The target was a DUF4248 domain-containing protein from Parabacteroides. Its site was a set of helices and adjoining loops rich in lysine and arginine, with hydrophobic side chains between the charges and an acidic patch.

Target sequence: MENSFNQNRVWGWGELALQYFPNISQKSATMQLLKWVRVSDKLVDQLEASGWHPRKKFLTPRQKDYIVHHLGEP

Starting antibody Fv: VH: QVQLVQSGAEVKKPGASVKVSCKASGYDSAKYDMHWVRQAPGQGLEWMGYIDSDDDEAKYAQNFQDRVTMTRDTSISTAYMELSRLRSDDTAVYYCARGGTDYDTYALDYWGQGTTVTVSS VL: DIVMSQSPSSLSASVGDRVTITCKSSQSDSEDGYGNNFIAWYQQKPGKSPKLLIYWIKYRDSGVPDRFSGSGSGTDFTLTISSLQPEDFATYYCQQGDGTFTFGQGTKLEIK

Folding the sequences together gives this model.
């Protein structure tokens, strides 16, 4: 459970990105996660309404949950 | 506060080389890419290449690849750009600019003050 | 071999005007459409370093006034200044990249 997406904590953007894209560098994973997120206008709207923008280093638990809900568990 | 402080102006003759330094402060420079961009008088911005923070390897724009070397010394937070076989059309202001890291890879958010390099016979 | 073409090359405008600057990509490497969304805009005043204004098409960098906005998709992108202020007279550059970077040639915005 230490790497479970159910953890109610602050997540690094790069940390979450590596869960979705574990076989590439963290910088590449960061870019790929952003590409996936921006495909969904609804997800971007939810994230922005909660104070998120693409250069945020950290996600609140709510922001992480929005992402996982929309993209599915990695 | 993030700062990029570059070495001073240079005057060179055609055929010489120039090495510009860029000292970073206010952040962990080893974790960020460092880019080099130049601007000839009255002209636009021209991207030259960067050092990738993942592996410390340089990647160059194609038209500079045979003449430029980009390096850095993370122990003193300083990046270097060396351009060889200078021509008069290499006269420009040379900028370092901070690029991406492991959570942010989109843009050049902090720039050095620029280093004027003049190549004249 | 991406080319970023800005238009116009220069324009004159008055304080208070709405200004639009466009940037067009040569359409080379956006194989999945995701890459075209990494467009940034920079402002440069004479004798100064460029300053980041907009990243990822539409997001303002910290401290950038609300009158600056970005938009676009595909190969066509715009920077809009909704009500021009005296300090906005500068040269503006677009930039594309998600690894290697390419700048547009610049748009000089002058006071009328």
């Amino acid at each position: 459970m230490e790497n479970s997406f159910n953890q109610n904590r602050v997540w690094g953007w790069g940390e979450l990105a590596l869960q979705y894209f574990p076989n590439i560098s963290q910088k590449s994973a960061t870019m790929q996660l952003l590409k996936w997120v921006r495909v969904s206008d609804k997800l971007v709207d939810q994230l922005e309404a909660s104070g998120w923008h693409p250069r945020k280093k950290f996600l609140t638990p709510r922001q992480k949950d929005y992402i996982v809900h929309h993209l599915g568990e990695p | 506060q993030v700062q990029l402080v570059q070495s001073g102006a240079e005057v060179k003759k055609p055929g010489a080389s120039v090495k510009v330094s860029c000292k970073a402060s206010g952040y962990d420079s080893a974790k960020y890419d460092m880019h080099w961009v130049r601007q000839a008088p009255g002209q636009g911005l021209e991207w030259m290449g960067y050092i990738d923070s993942d592996d410390d390897e340089a990647k160059y724009a194609q038209n500079f690849q045979d003449r430029v070397t980009m390096t850095r010394d993370t122990s003193i937070s300083t990046a270097y750009m060396e351009l060889s076989r200078l021509r008069s059309d290499d006269t420009a202001v040379y900028y370092c600019a901070r690029g991406g890291t492991d959570y942010d890879t989109y843009a050049l958010d902090y720039w050095g003050q620029g280093t004027t390099v003049t190549v004249s016979s | 071999d991406i080319v970023m073409s800005q238009s116009p090359s220069s324009l004159s405008a008055s304080v208070g005007d709405r200004v639009t600057i466009t940037c067009k990509s040569s359409q080379s490497d956006s194989e999945d459409g995701y890459g075209n969304n990494f467009i940034a805009w920079y402002q440069q005043k004479p004798g100064k370093s460029p300053k980041l204004l907009i990243y990822w098409i539409k997001y303002r960098d910290s401290g950038v006034p609300d009158r600056f906005s970005g938009s676009g998709s595909g190969t066509d992108f715009t920077l809009t200044i909704s009500s021009l202020q005296p300090e906005d007279f500068a040269t503006y550059y677009c930039q594309q990249g998600d690894g290697t970077f390419t700048f547009g040639q610049g748009t000089k915005l002058e006071i009328k």

All structures and outcomes here were computed, and none was confirmed by experiment. Numbering runs sequentially along each chain. Binder residues are marked heavy or light, and unmarked residues are the target's.

At the start, heavy D33 and heavy D52 formed salt bridges with K27, and light D98 with K35. Heavy D104, heavy D109 and light D61 paired with R55, while aromatic side chains lay against M31, L34, R38 and P54.

Round 1 made the substitution heavy Y103K, at a CDR-H3 tyrosine that rested against K57. The binder's predicted hold on the target became far looser. No reliable pose emerged, but a lysine here probably lost the ring's packing and brought a positive charge up to K57.

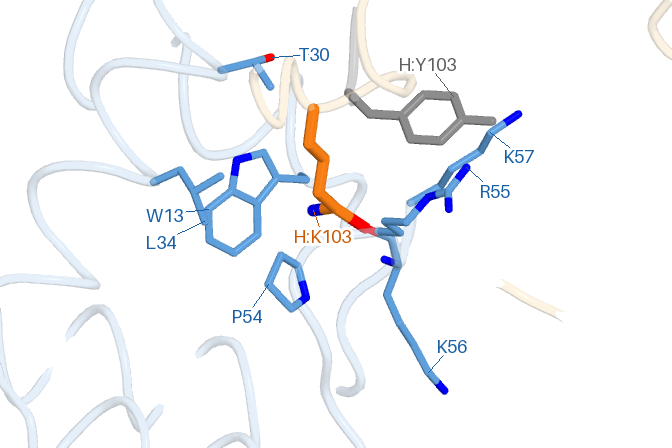
Heavy Y103K is shown with the old side chain in gray, the new one in orange, and target residues including W13, T30 and K57 in blue. These views use one predicted model apiece and draw its polar contacts as dashes; some don't hold up in repeat predictions, and the text doesn't count them.

Round 2 evaluated heavy Y106G, which removed a CDR-H3 ring lying on M31 and L34. The result was predicted to bind more loosely than the running best, and its placement was uncertain. Glycine likely left this hydrophobic patch uncovered and made the loop more flexible.

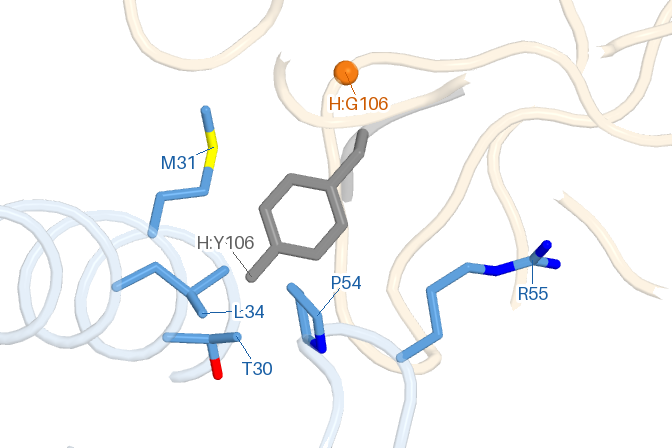
Heavy Y106G is shown beside target T30, M31 and L34.

Round 3 combined heavy D102Q with light F38E/K58S. Heavy D102 had hydrogen-bonded to Q26 and T30, light F38 had covered M31 and K35, and light K58 had paired with E48. The set was expected to weaken binding greatly, and no dependable contacts could be read. A carboxylate against M31 or the missing salt bridge could have been costly, but the substitutions were not separated.

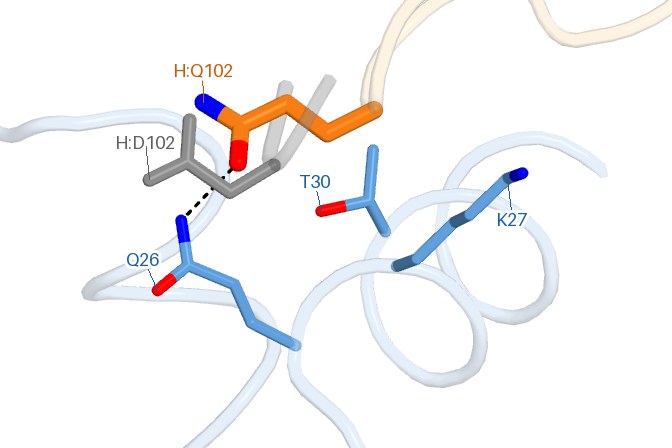
Heavy D102Q is shown with target Q26, K27 and T30.

Round 4 tried light G33N/Y59N. The glycine had only grazed R38, whereas the CDR-L2 tyrosine had hydrogen-bonded to E48 and lain across E48, H53 and P54. The pair was computed to be strongly affinity-reducing. The binding mode was unresolved, though losing the broad ring seemed the likelier cause.

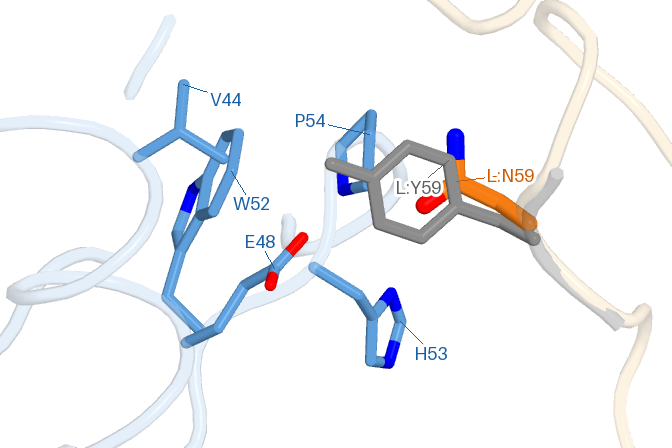
Light Y59N is laid onto the earlier design's pose, near target E48, H53 and P54.

Round 5 brought together heavy D54E and light Y34P/N37V. Heavy D54 had hydrogen-bonded to S25 and touched K27. In CDR-L1, light Y34 had leaned on R38 and V39, and light N37 had scarcely reached R38. Modelled binding improved, and all three substitutions were carried forward.

Heavy E54 kept the old contacts and added hydrogen bonds to the backbone of Q26 and K27, plausibly through its longer reach. Light P34 retained V39, light V37 settled against K35 and R38, and neighbouring light F38 picked up L34. Valine may have suited the hydrocarbon stems of those basic residues, although no single substitution could be credited.

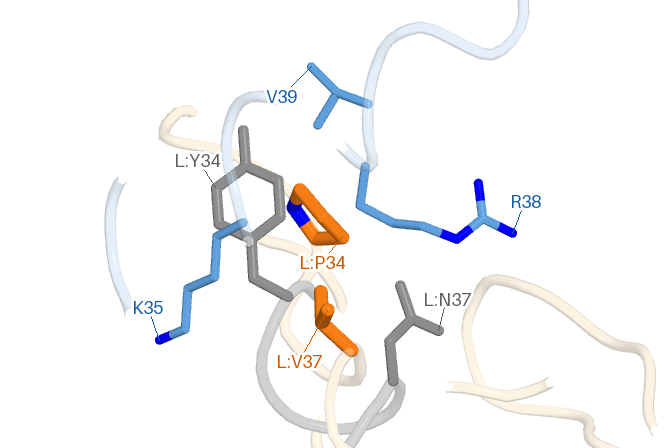
Light Y34P/N37V is shown against target K35, R38 and V39.

Round 6 replaced three tyrosines through heavy Y103M/Y106K and light Y59G. Heavy Y103 had contacted K57, heavy Y106 had contacted M31, and light Y59 had spanned E48, H53 and P54. The predicted binding call was a large loss, with no trustworthy pose. Stripping aromatic surface from both chains probably removed too much packing.

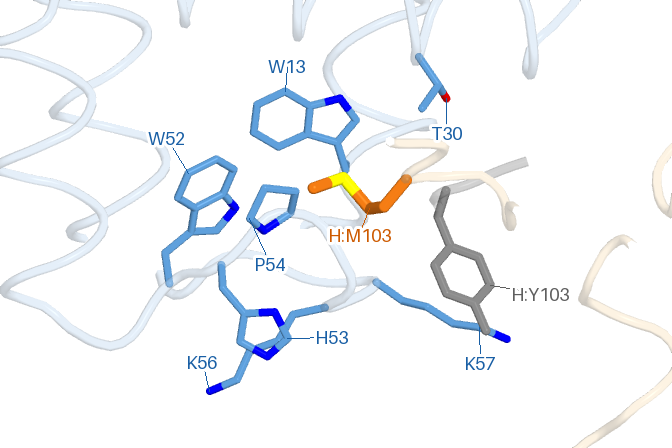
Heavy Y103M is shown among target W13, T30, P54 and K57.

Round 7 made heavy D33L and light V37I/Y59N. Heavy D33 had paired with K27, light V37 had sat against K35 and R38, and light Y59 had covered E48, H53 and P54. The modelled hold on the target was much looser, and the complex was poorly defined. Leucine could not preserve the salt bridge, and light Y59N again fell under suspicion without being isolated.

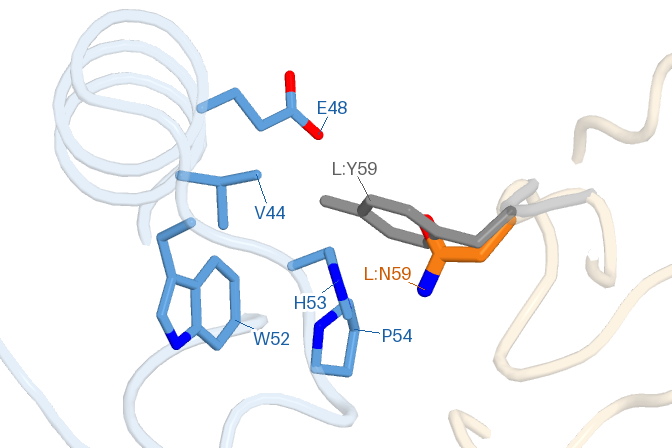
Light Y59N is overlaid on the earlier design's pose, with target V44, E48, H53 and P54.

Round 8 evaluated heavy T101D with light G33N. The threonine had made only glancing contact with K27, and the glycine had no persistent partner. The variant was predicted to be a looser binder than the running best.

Yet heavy D101 formed a salt bridge with K57, light N33 hydrogen-bonded to K35, heavy Y103 reached T30, and light P34 reached K35. These contacts did not explain the loss. Loop strain or the cost of taking polar groups out of water might have outweighed them.

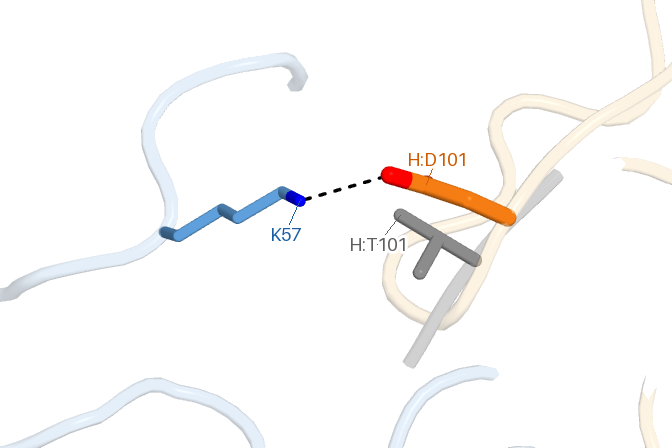
Heavy T101D is shown with target K57.

Round 9 introduced light K58R/Y59F in CDR-L2. The lysine had formed a salt bridge with E48, and the tyrosine had hydrogen-bonded to E48 while lying on it, H53 and P54. The pair was expected to improve binding and joined the running best.

Light R58 bridged both D45 and E48 and touched V44. Light F59 gave up the hydrogen bond but kept the ring contacts and added V44. Nearby, light W56 gained V44 and light I57 gained R38. Arginine's broad charged group probably suited the two acids, and the tyrosine hydroxyl appeared dispensable in this pairing, though the separate contributions were unknown.

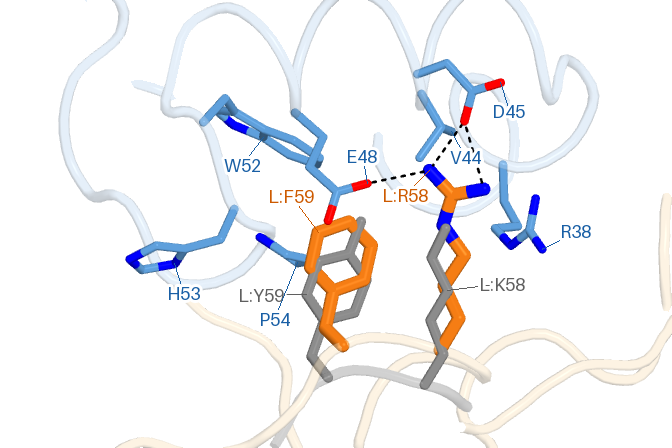
Light K58R/Y59F is shown with target V44, D45, E48, H53 and P54.

Round 10 tested light F59R alone, replacing the ring that covered V44, E48, H53 and P54. It was predicted to be sharply affinity-reducing and gave no credible pose. Despite the nearby E48, a flexible, charged side chain was apparently a poor substitute for an aromatic face.

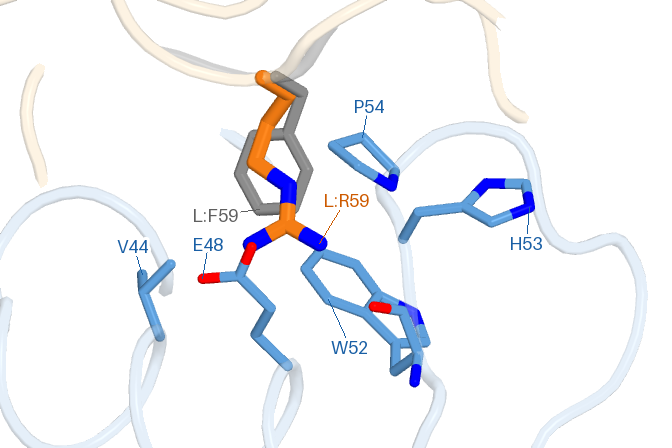
Light F59R is laid onto the earlier design's pose, beside target V44, E48, H53 and P54.

Round 11 combined heavy S53R with light F38N/D61F. The serine had brushed K27, the phenylalanine had covered M31, L34 and K35, and the aspartate had paired with R55. Computed binding worsened greatly, leaving the new contacts uncertain. Lost packing, a lost salt bridge and added positive charge near K27 were all plausible causes.

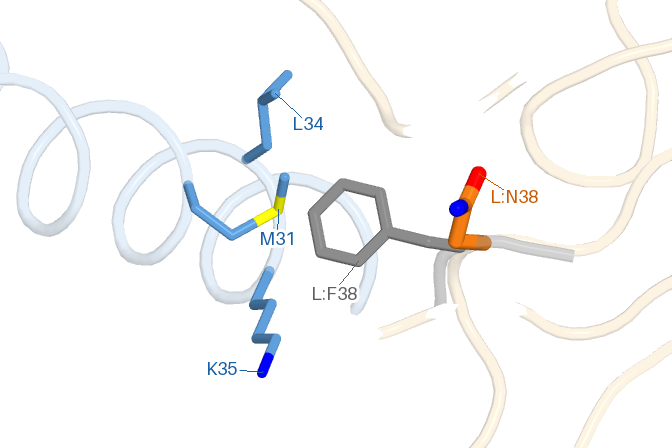
Light F38N is shown with target M31, L34 and K35.

Round 12 tried light F38P/Y55A. Light F38 had rested on M31, L34 and K35, and the framework residue light Y55 on P54 and R55. The prediction was a large loss of binding, and the binder could not be placed reliably. Removing both rings likely uncovered two patches, and proline may also have distorted CDR-L1.

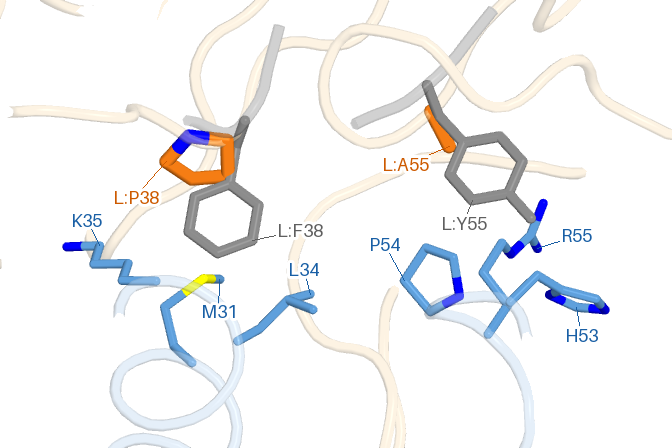
Light F38P/Y55A is shown with target M31, L34, K35, P54 and R55.

Round 13 made the single substitution light V37P, where valine had lain against K35 and R38. The predicted hold became far looser. Proline made no lasting target contact, and although light N36 now touched R38, light P34 lost V39, light I57 lost R38 and light R58 lost V44. That spread suggested that proline's constrained backbone had reshaped CDR-L1 and disturbed the seating of CDR-L2.

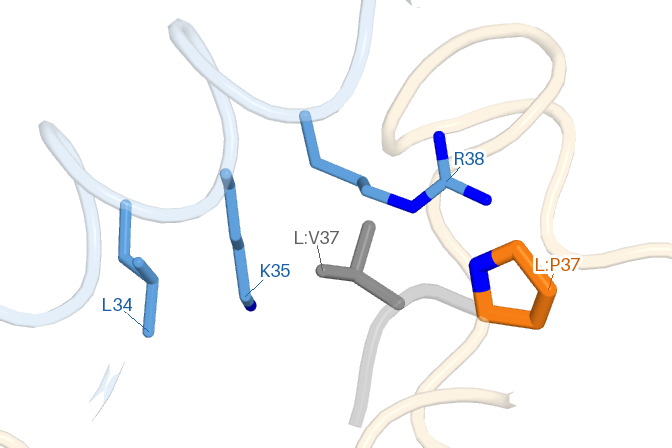
Light V37P is shown beside target L34, K35 and R38.

Round 14 evaluated heavy D33N/E54K with light D98T. Heavy D33 had paired with K27, heavy E54 had hydrogen-bonded to S25 and the K27 backbone, and light D98 had touched M31 and paired with K35. The variant was modelled as a much looser binder than the running best, without a settled pose. Removing three acids and adding a lysine probably spoiled the charge match with this basic surface.

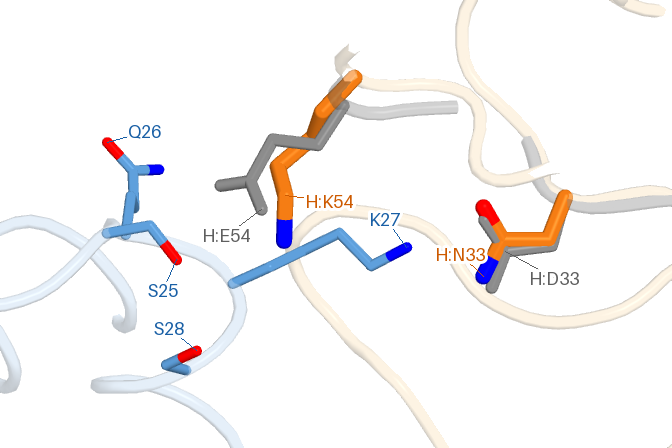
Heavy D33N/E54K is overlaid on the earlier design's pose, near target S25, Q26 and K27.

Round 15 paired two substitutions as light Y55E/F59R. The tyrosine had lain on P54 and R55, and the phenylalanine on V44, E48, H53 and P54. They were expected to weaken binding.

Light E55 formed a salt bridge with R55, but light D61 lost its own. Light R59 hydrogen-bonded to H53 and touched H53 and P54, with its charge close to that of R55. Packing shifted elsewhere too, with several gains and the loss of light R58's contact with V44. The predicted drop was milder than for light F59R alone, perhaps because the glutamate partly offset the added positive charge.

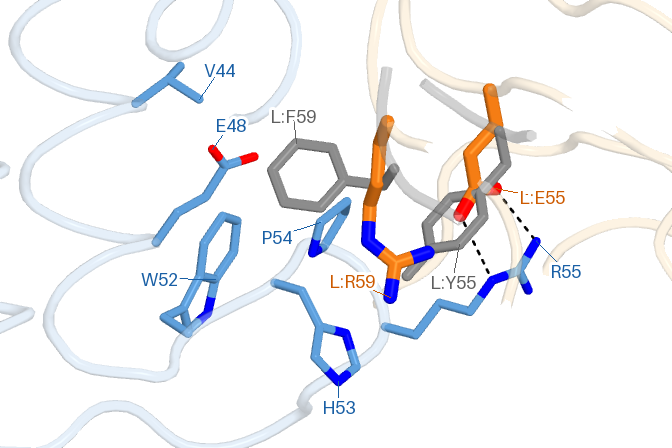
Light Y55E/F59R is shown with target E48, H53, P54 and R55.

Round 16 tested light I57Y, at a CDR-L2 isoleucine that touched R38. It was computed to be affinity-enhancing and was kept. The tyrosine stayed against R38, which gained a backbone hydrogen bond with framework residue light G72. Light F59 reached W52, heavy Y103 reached T30, and heavy R98 no longer sat close to the like-charged R55. A flat ring may have supported R38 better and let the wider interface settle.

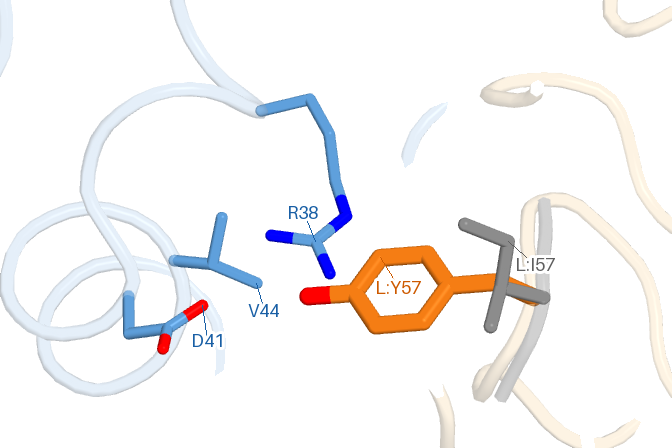
Light I57Y is shown with target R38, D41 and V44.

The best design overall carried heavy D54E and light Y34P/N37V/I57Y/K58R/Y59F. It was predicted to bind far better than the start, with a confidently modelled interface.

Final sequence: VH: QVQLVQSGAEVKKPGASVKVSCKASGYDSAKYDMHWVRQAPGQGLEWMGYIDSEDDEAKYAQNFQDRVTMTRDTSISTAYMELSRLRSDDTAVYYCARGGTDYDTYALDYWGQGTTVTVSS VL: DIVMSQSPSSLSASVGDRVTITCKSSQSDSEDGPGNVFIAWYQQKPGKSPKLLIYWYRFRDSGVPDRFSGSGSGTDFTLTISSLQPEDFATYYCQQGDGTFTFGQGTKLEIK

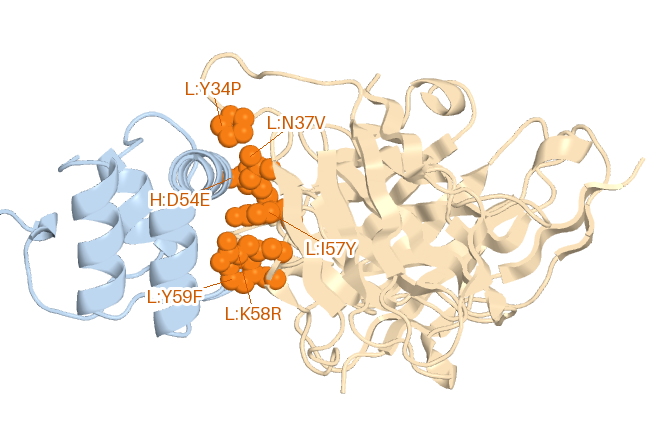
The whole final complex is shown with the target in pale blue, the binder in pale orange, and side chains that differ from the start as orange spheres.

The predictions favored acids facing the target's basic residues: heavy D33, heavy D52 and heavy E54 around K27, light D98 at K35, and heavy D109 and light D61 at R55. Positive charge fitted at light R58, opposite D45 and E48. They also favored aromatic cover, with heavy Y103 on W13, T30 and K57, heavy Y106 and light F38 around M31, light Y57 on R38, and light Y55, light W56 and light F59 around P54. Compact light P34 and light V37 fitted the stretch from K35 to V39.

Single substitutions supported the rings at heavy 103, heavy 106, light 57 and light 59, and valine over proline at light 37. The other preferences rested on grouped substitutions or modelled contacts alone. The predictions argued against trading interface rings for small or charged side chains, stripping the acids near K27 and K35, and treating an extra salt bridge or hydrogen bond as sufficient evidence of a gain.